# Designing a minibinder for a Bacillales helix-turn-helix regulator

The site on this helix-turn-helix transcriptional regulator from Bacillales posed a mixed chemical problem. It presented nonpolar side chains, exposed backbone able to form hydrogen bonds, and a cluster of positively charged arginines, and a 91-residue minibinder had to accommodate them together. Every structure and binding outcome described here was computed, not measured.

Target sequence, possibly one domain of the protein: MKIRLKDQGYFEELLIRKGHSKRSFAEAANIGQVTALQIANGDRNPSPRIAKRITEALEVEFDEIFVIEKPACSKA

Starting binder: SALSERQLRFFAEAVLELTAIIEGDDPRRRRRRKKTMLYLLREPGLPARESMEFFQREMDIYLEEEEASESIRRAYRRHMRKIRRRFERLQ

Backbone model:
């Protein structure tokens, strides 16, 4: 299972409403700027630990910004 | 001030080398991290003289994010020292 950003546009608007730059968000969440930008662009799936840091820093619930995505196929 | 093409190539190679040490990332993930790092290194607000410090800070944080083992941390530190020495000679 993978954690994925629900909606990139919504997330960008949320950062603006919370008064965050890319740098200040990364600092508040205690993650790297590379990681923050990749997650915001949909280029990286955060771990549960990193997702928790993000939701705590932005003071939002997990389901407001993230979804848990099931594997498409498990046929071996 | 902007980094030279030579300096950007230096950091591009350094990212790939360190990422290989930190974990066995797939090639697409390594390329994406390289691309994102180079984008941030070119930001107008980052003076060229601060680029190595920014680069090292970002890679140190990535090492923590990945929960690297002690053996990986030792290999990383050894290689980061080599990278820093190479950067000094590039000047």
């Amino acid at each position: 299972m993978k954690i994925r950003l629900k909606d990139q546009g919504y997330f960008e608007e949320l950062l603006i409403r919370k008064g965050h730059s890319k740098r200040s968000f990364a600092e508040a969440a205690n993650i790297g700027q590379v990681t923050a930008l990749q997650i915001a662009n949909g280029d990286r799936n955060p771990s549960p630990r990193i997702a928790k840091r993000i939701t705590e820093a932005l003071e939002v619930e997990f389901d407001e910004i993230f979804v848990i995505e099931k594997p498409a196929c498990s046929k071996a | 001030s902007a980094l030279s093409e030579r300096q950007l190539r230096f950091f591009a190679e350094a990212v790939l080398e360190l990422t290989a040490i930190i974990e066995g990332d797939d090639p697409r993930r390594r390329r994406r991290r390289k691309k994102t790092m180079l984008y941030l290194l070119r930001e107008p607000g980052l003076p060229a003289r601060e680029s190595m410090e920014f680069f090292q800070r970002e890679m140190d944080i990535y090492l923590e994010e990945e929960e690297a083992s002690e053996s990986i941390r030792r290999a990383y530190r050894r290689h980061m020292r080599k990278i820093r020495r190479r950067f000094e000679r590039l000047q």

Initially, the binder's helix 2 lay against target Val34 and Leu37, while helix 3 ran from target Gln33 toward Arg44, Arg49 and Arg53. Each trial altered the best design so far, called the reference, and its changes were kept only if they improved on it. All changes were in the binder.

## Along helix 3

Trial 1 introduced Ile61Phe in helix 3, and predicted binding was improved. Isoleucine had rested against target Ile31 and Gly32, whereas phenylalanine also reached Asn30. A broad, flat ring probably covered this loop better, especially where glycine left the backbone exposed. This variant became the reference.

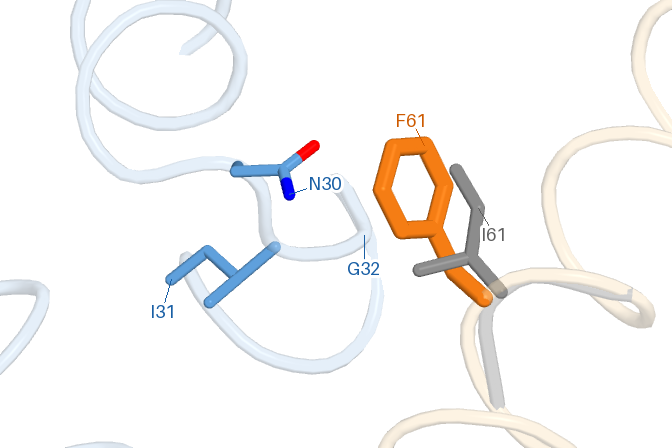
Ile61Phe beside target Asn30, Ile31 and Gly32, with the old side chain gray, the new one orange and target residues blue. These views use one predicted model apiece and draw its polar contacts as dashes; the text goes by what most predictions agree on, which may be fewer bonds.

In trial 2, Glu64Ala greatly reduced predicted binding. The glutamate, a turn further along, had formed salt bridges with target Arg49 and Arg53 and a backbone hydrogen bond to Arg49. Alanine made no lasting contact, and binder Glu65 and Glu67 also lost some of their hold on Arg49. A salt bridge gained between binder Glu43 and target Arg23 evidently did not compensate.

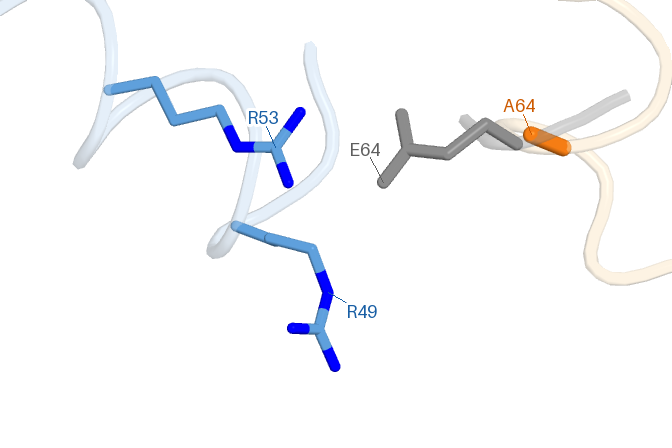
Glu64Ala with target Arg49 and Arg53.

Trial 3 tested Glu64Trp, which was predicted to bind much more weakly. Tryptophan kept the backbone hydrogen bond and lay against both arginines, but could not pair with their charges. Binder Glu65 gained a salt bridge with target Arg44 while losing hydrogen bonds to Gly32 and Arg49, suggesting that the bulky ring disturbed its neighbour.

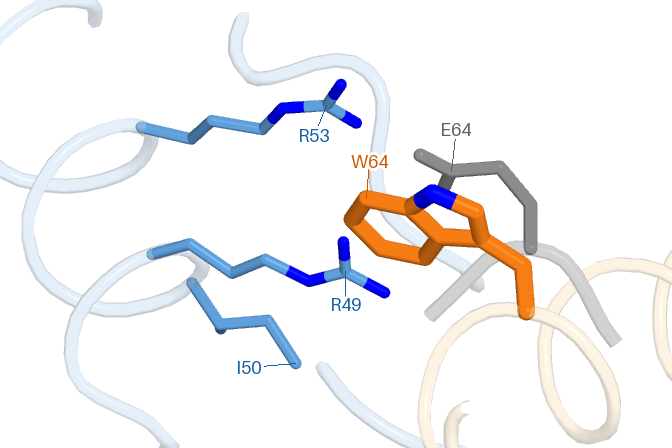
Glu64Trp with target Arg49, Ile50 and Arg53.

## From the backbone near Val34 to the arginines

With Ser51Glu/Glu58Gln in trial 4, both in helix 3, predicted binding was sharply reduced. Position 51 had no persistent target contact before or after. Glu58 had lain across target Gly32, Gln33 and Val34, hydrogen bonding to the backbone of Gln33 and Val34. Glutamine retained only the Gln33 bond and the packing against Val34, and binder Glu65 lost its backbone bond to Arg49. The trial could not show which change was responsible.

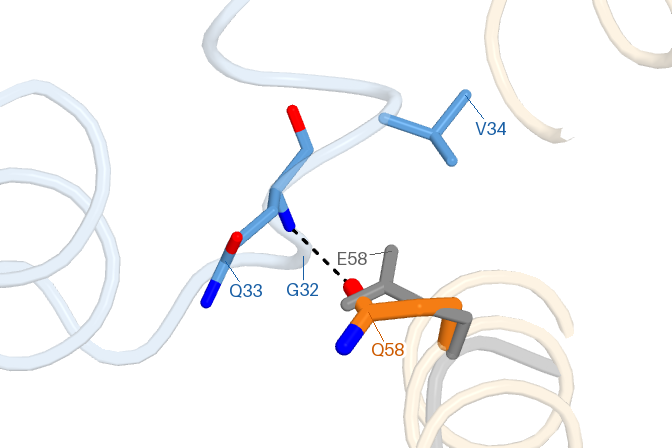
Glu58Gln with target Gly32, Gln33 and Val34.

Glu58Ser, in trial 5, was also predicted to bind far more weakly. The variant could not be placed on the target with confidence, so its contacts were unknown. Serine may have been too short to reach the backbone that glutamate had engaged.

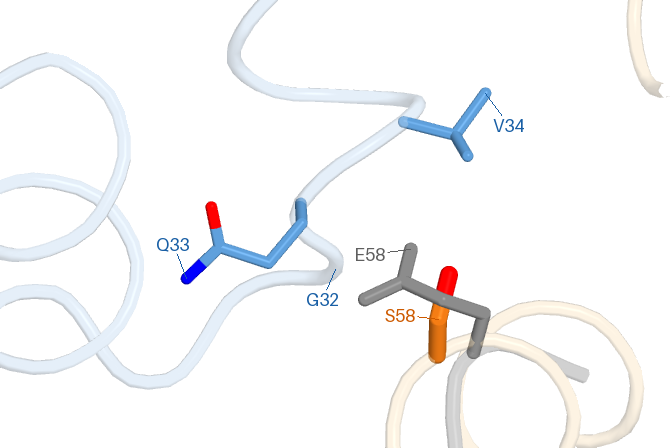
Glu58Ser with target Gly32, Gln33 and Val34.

Trial 6 combined Glu58Asp/Glu64Gln and left predicted binding essentially unchanged. Aspartate preserved the hydrogen bonds to the backbone of target Gln33 and Val34, though with less packing. Gln64 gave up the salt bridges and only grazed Asn30, Arg49 and Arg53. Meanwhile, binder Phe54 settled against target Gln33, and binder Glu43 paired with Arg23. These gains may have offset the losses, and a charge at position 64 was apparently dispensable in this combination. The reference stayed.

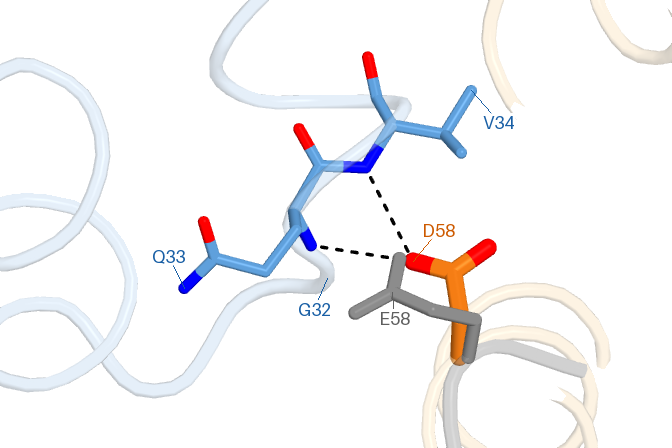
Glu58Asp with target Gly32, Gln33 and Val34.

Trial 7 made Glu64Tyr/Glu65Tyr, and predicted binding fell steeply. Glu65 had hydrogen bonded to target Thr35, to the Gly32 backbone and, through a backbone bond, to Arg49, while fitting against Thr35 and Ile50. No reliable binding arrangement emerged for the variant. Exchanging adjacent acids for large rings plausibly spoiled both fit and charge pairing.

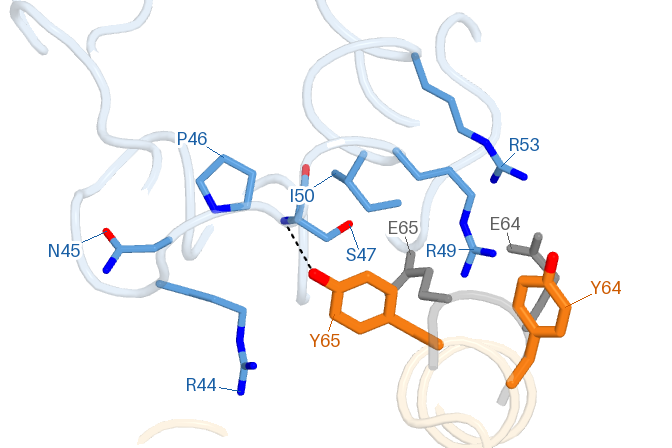
Glu64Tyr/Glu65Tyr with the target's Arg44 to Ser47 stretch, Arg49, Ile50 and Arg53.

## Around Val34 and the arginine cluster

The Arg33Tyr/Glu58Gln variant of trial 8 was predicted to bind more tightly. In helix 2, binder Arg33 had touched target Val34 and hydrogen bonded to Thr35, but had also placed a positive charge near Arg44. Tyrosine kept only the Val34 contact, and Gln58 behaved as in trial 4. Binder Tyr62 now leaned on target Arg44 and Glu65 formed a salt bridge with it, although binder Thr36 lost its hydrogen bond to Gln38.

Relief of repulsion near Arg44 was a plausible explanation, but neither change was tested alone. Both entered the new reference, alongside Phe61.

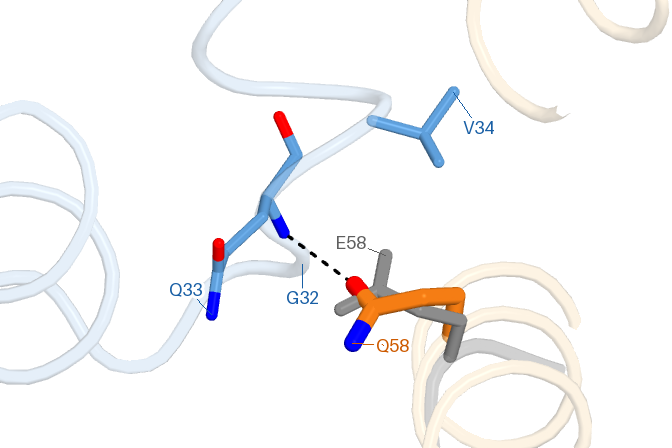
Glu58Gln with target Gly32, Gln33 and Val34.

In trial 9, Leu16Asp/Glu64Asp reduced predicted binding. Asp64 reproduced glutamate's interactions with target Arg49 and Arg53, and position 16, in helix 1, had no stable target contact in either form. The contacts therefore did not explain the result. Replacing leucine with a charge might have unsettled the binder's fold, or the shorter acid might have paired less comfortably.

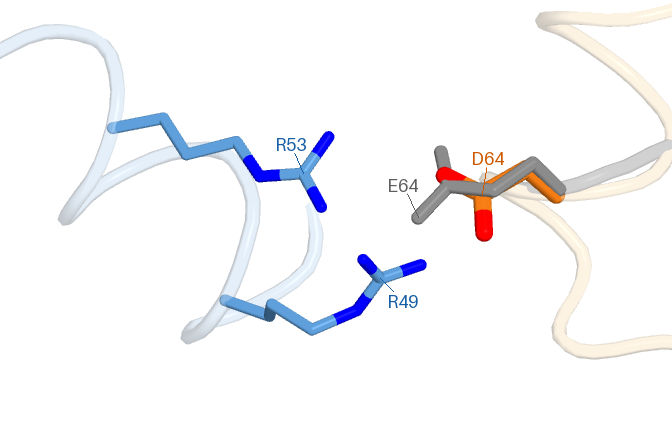
Glu64Asp with target Arg49 and Arg53.

Predicted binding was greatly reduced by Glu66Ile/Glu67Pro in trial 10. Glu66, at the end of helix 3, had formed a salt bridge with target Arg44, which isoleucine merely brushed. Glu67, in the following loop, had both lain against Arg49 and paired with its charge, and proline lost that contact. Binder Arg29 no longer sat close to Arg44, but losing the acids probably outweighed any relief.

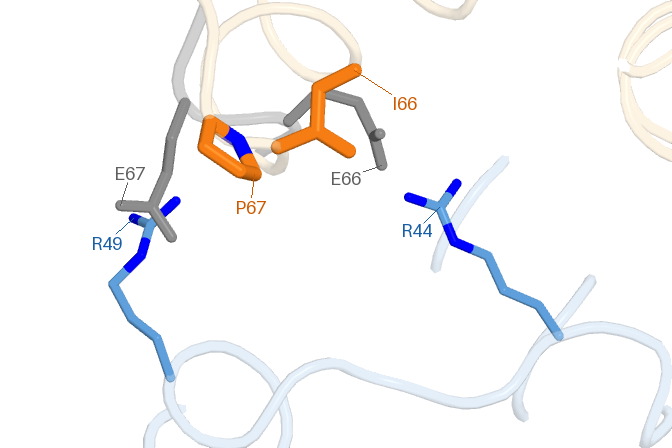
Glu66Ile/Glu67Pro with target Arg44 and Arg49.

## The Asn30 loop and the Val34 patch

After Phe61Tyr in trial 11, predicted binding was about the same. The ring still covered target Asn30, Ile31 and Gly32, and the residue added a hydrogen bond to Asn30. Such a bond may gain little when it replaces bonds to water. Phe61 was retained.

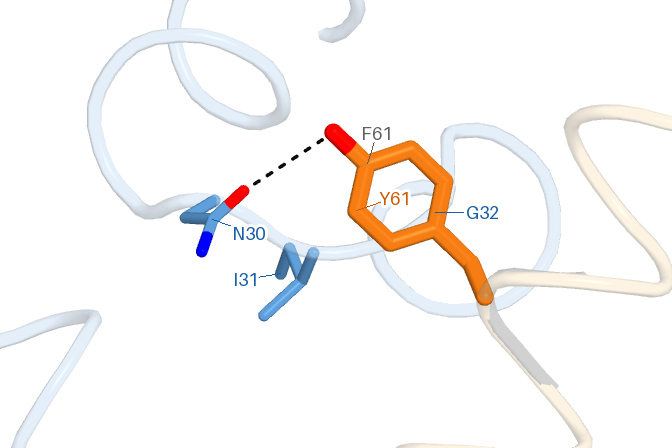
Phe61Tyr with target Asn30, Ile31 and Gly32.

Trial 12 placed Met37Glu in helix 2, and the variant was predicted to bind much more weakly. Methionine had nestled against target Val34, while the glutamate variant had no dependable predicted position on the target. Burying a charge against valine, which offers nothing to pair with, was probably costly.

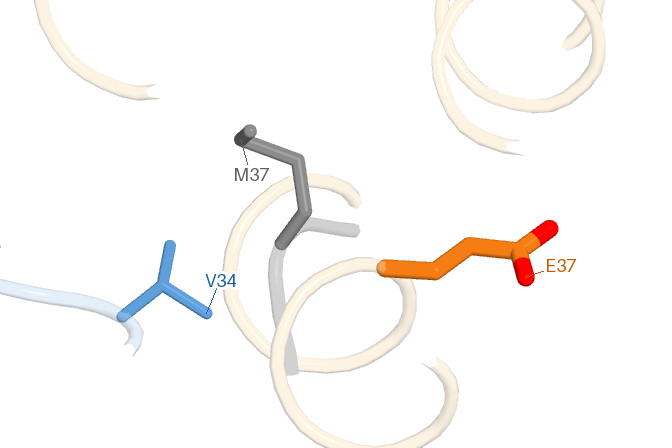
Met37Glu near target Val34, with the variant laid onto the earlier design's pose.

## The acidic stretch facing Arg44, Arg49 and Arg53

Glu67Tyr reduced predicted binding in trial 13. Tyrosine still lay against target Arg49, but a hydrogen bond replaced the salt bridge. This single change suggested that the negative charge itself mattered at this loop position.

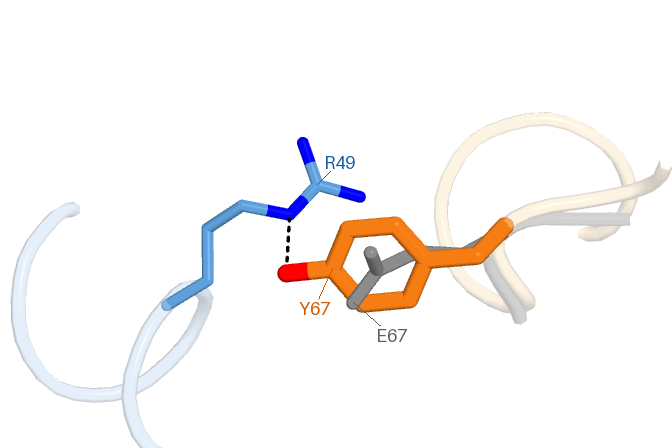
Glu67Tyr with target Arg49.

Trial 14 paired Arg29His/Glu64Tyr, and predicted binding was much reduced. In helix 2, histidine removed a like charge near target Arg44 and scarcely contacted it. Tyr64 packed against and hydrogen bonded to Arg49 and Arg53, but the salt bridges were gone, as was that between binder Glu65 and target Arg44. The outcome resembled that of tryptophan at position 64, although histidine's share could not be separated.

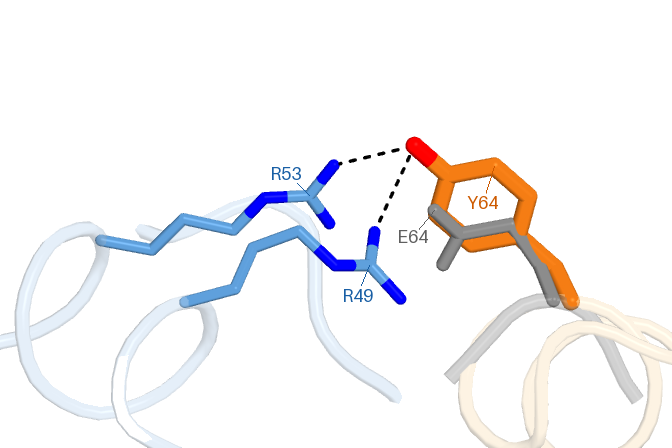
Glu64Tyr with target Arg49 and Arg53.

For Phe54Gln/Glu65Met in trial 15, the prediction was far weaker binding. Phe54, in helix 3, had only skimmed target Gln33, whereas Glu65 had linked Gly32, Thr35, Arg44, Arg49 and Ile50. No trustworthy complex was obtained. Methionine's inability to replace the carboxylate's bonds was a likely cause, but Phe54 might also have supported the binder's fold.

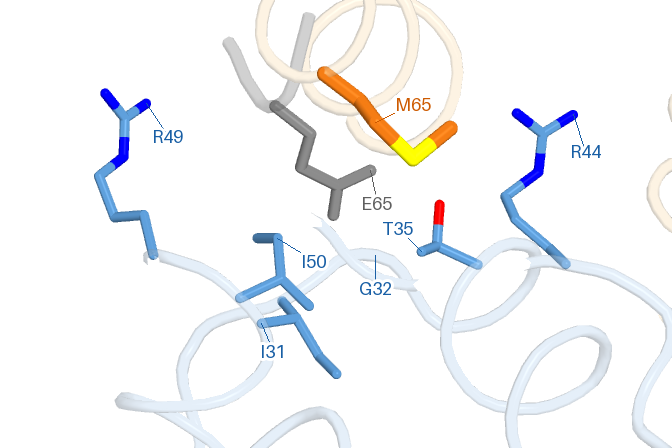
Glu65Met with target Ile31, Gly32, Thr35, Arg44, Arg49 and Ile50.

Trial 16 introduced Glu64Trp/Glu65Lys, which strongly reduced predicted binding. The variant's placement was too uncertain to assign contacts. It removed acids that had paired with target Arg44, Arg49 and Arg53, and the lysine's positive charge would be expected to repel those residues.

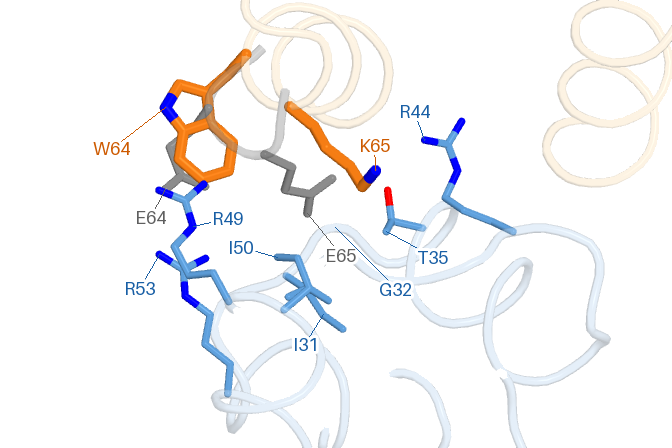
Glu64Trp/Glu65Lys with target Ile31, Gly32, Thr35, Arg44, Arg49, Ile50 and Arg53.

## What the target asks of a binder

The best design came from trial 8 and carried Arg33Tyr/Glu58Gln/Ile61Phe. It was predicted to bind much more tightly than the start, with a confidently modelled interface.

Final binder: SALSERQLRFFAEAVLELTAIIEGDDPRRRRRYKKTMLYLLREPGLPARESMEFFQRQMDFYLEEEEASESIRRAYRRHMRKIRRRFERLQ

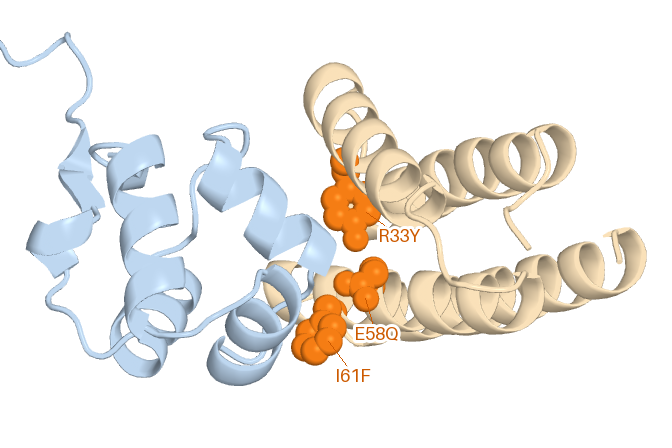
The whole final complex, with the target pale blue, the binder pale orange and side chains that differ from the start as orange spheres.

The predictions favored an uncharged surface over target Val34 and Leu37, supplied by binder Tyr33, Thr36, Met37, Tyr39 and Leu40, and an aromatic ring at position 61 over the Asn30 to Gly32 loop. At position 58 they favored a side chain able to hydrogen bond to the target's Gln33 backbone: glutamate, or aspartate or glutamine in particular combinations.

Facing the arginines, they favored glutamates at binder positions 64 to 67. The evidence was most direct at 64 and 67, although glutamine at 64 was tolerated alongside Asp58. Positions 65 and 66 were only changed together with others.

The predictions argued against a charge at position 37, serine at 58, alanine or large rings at 64, and tyrosine at 67. More tentatively, they also disfavored adding positive charge near the target's arginines.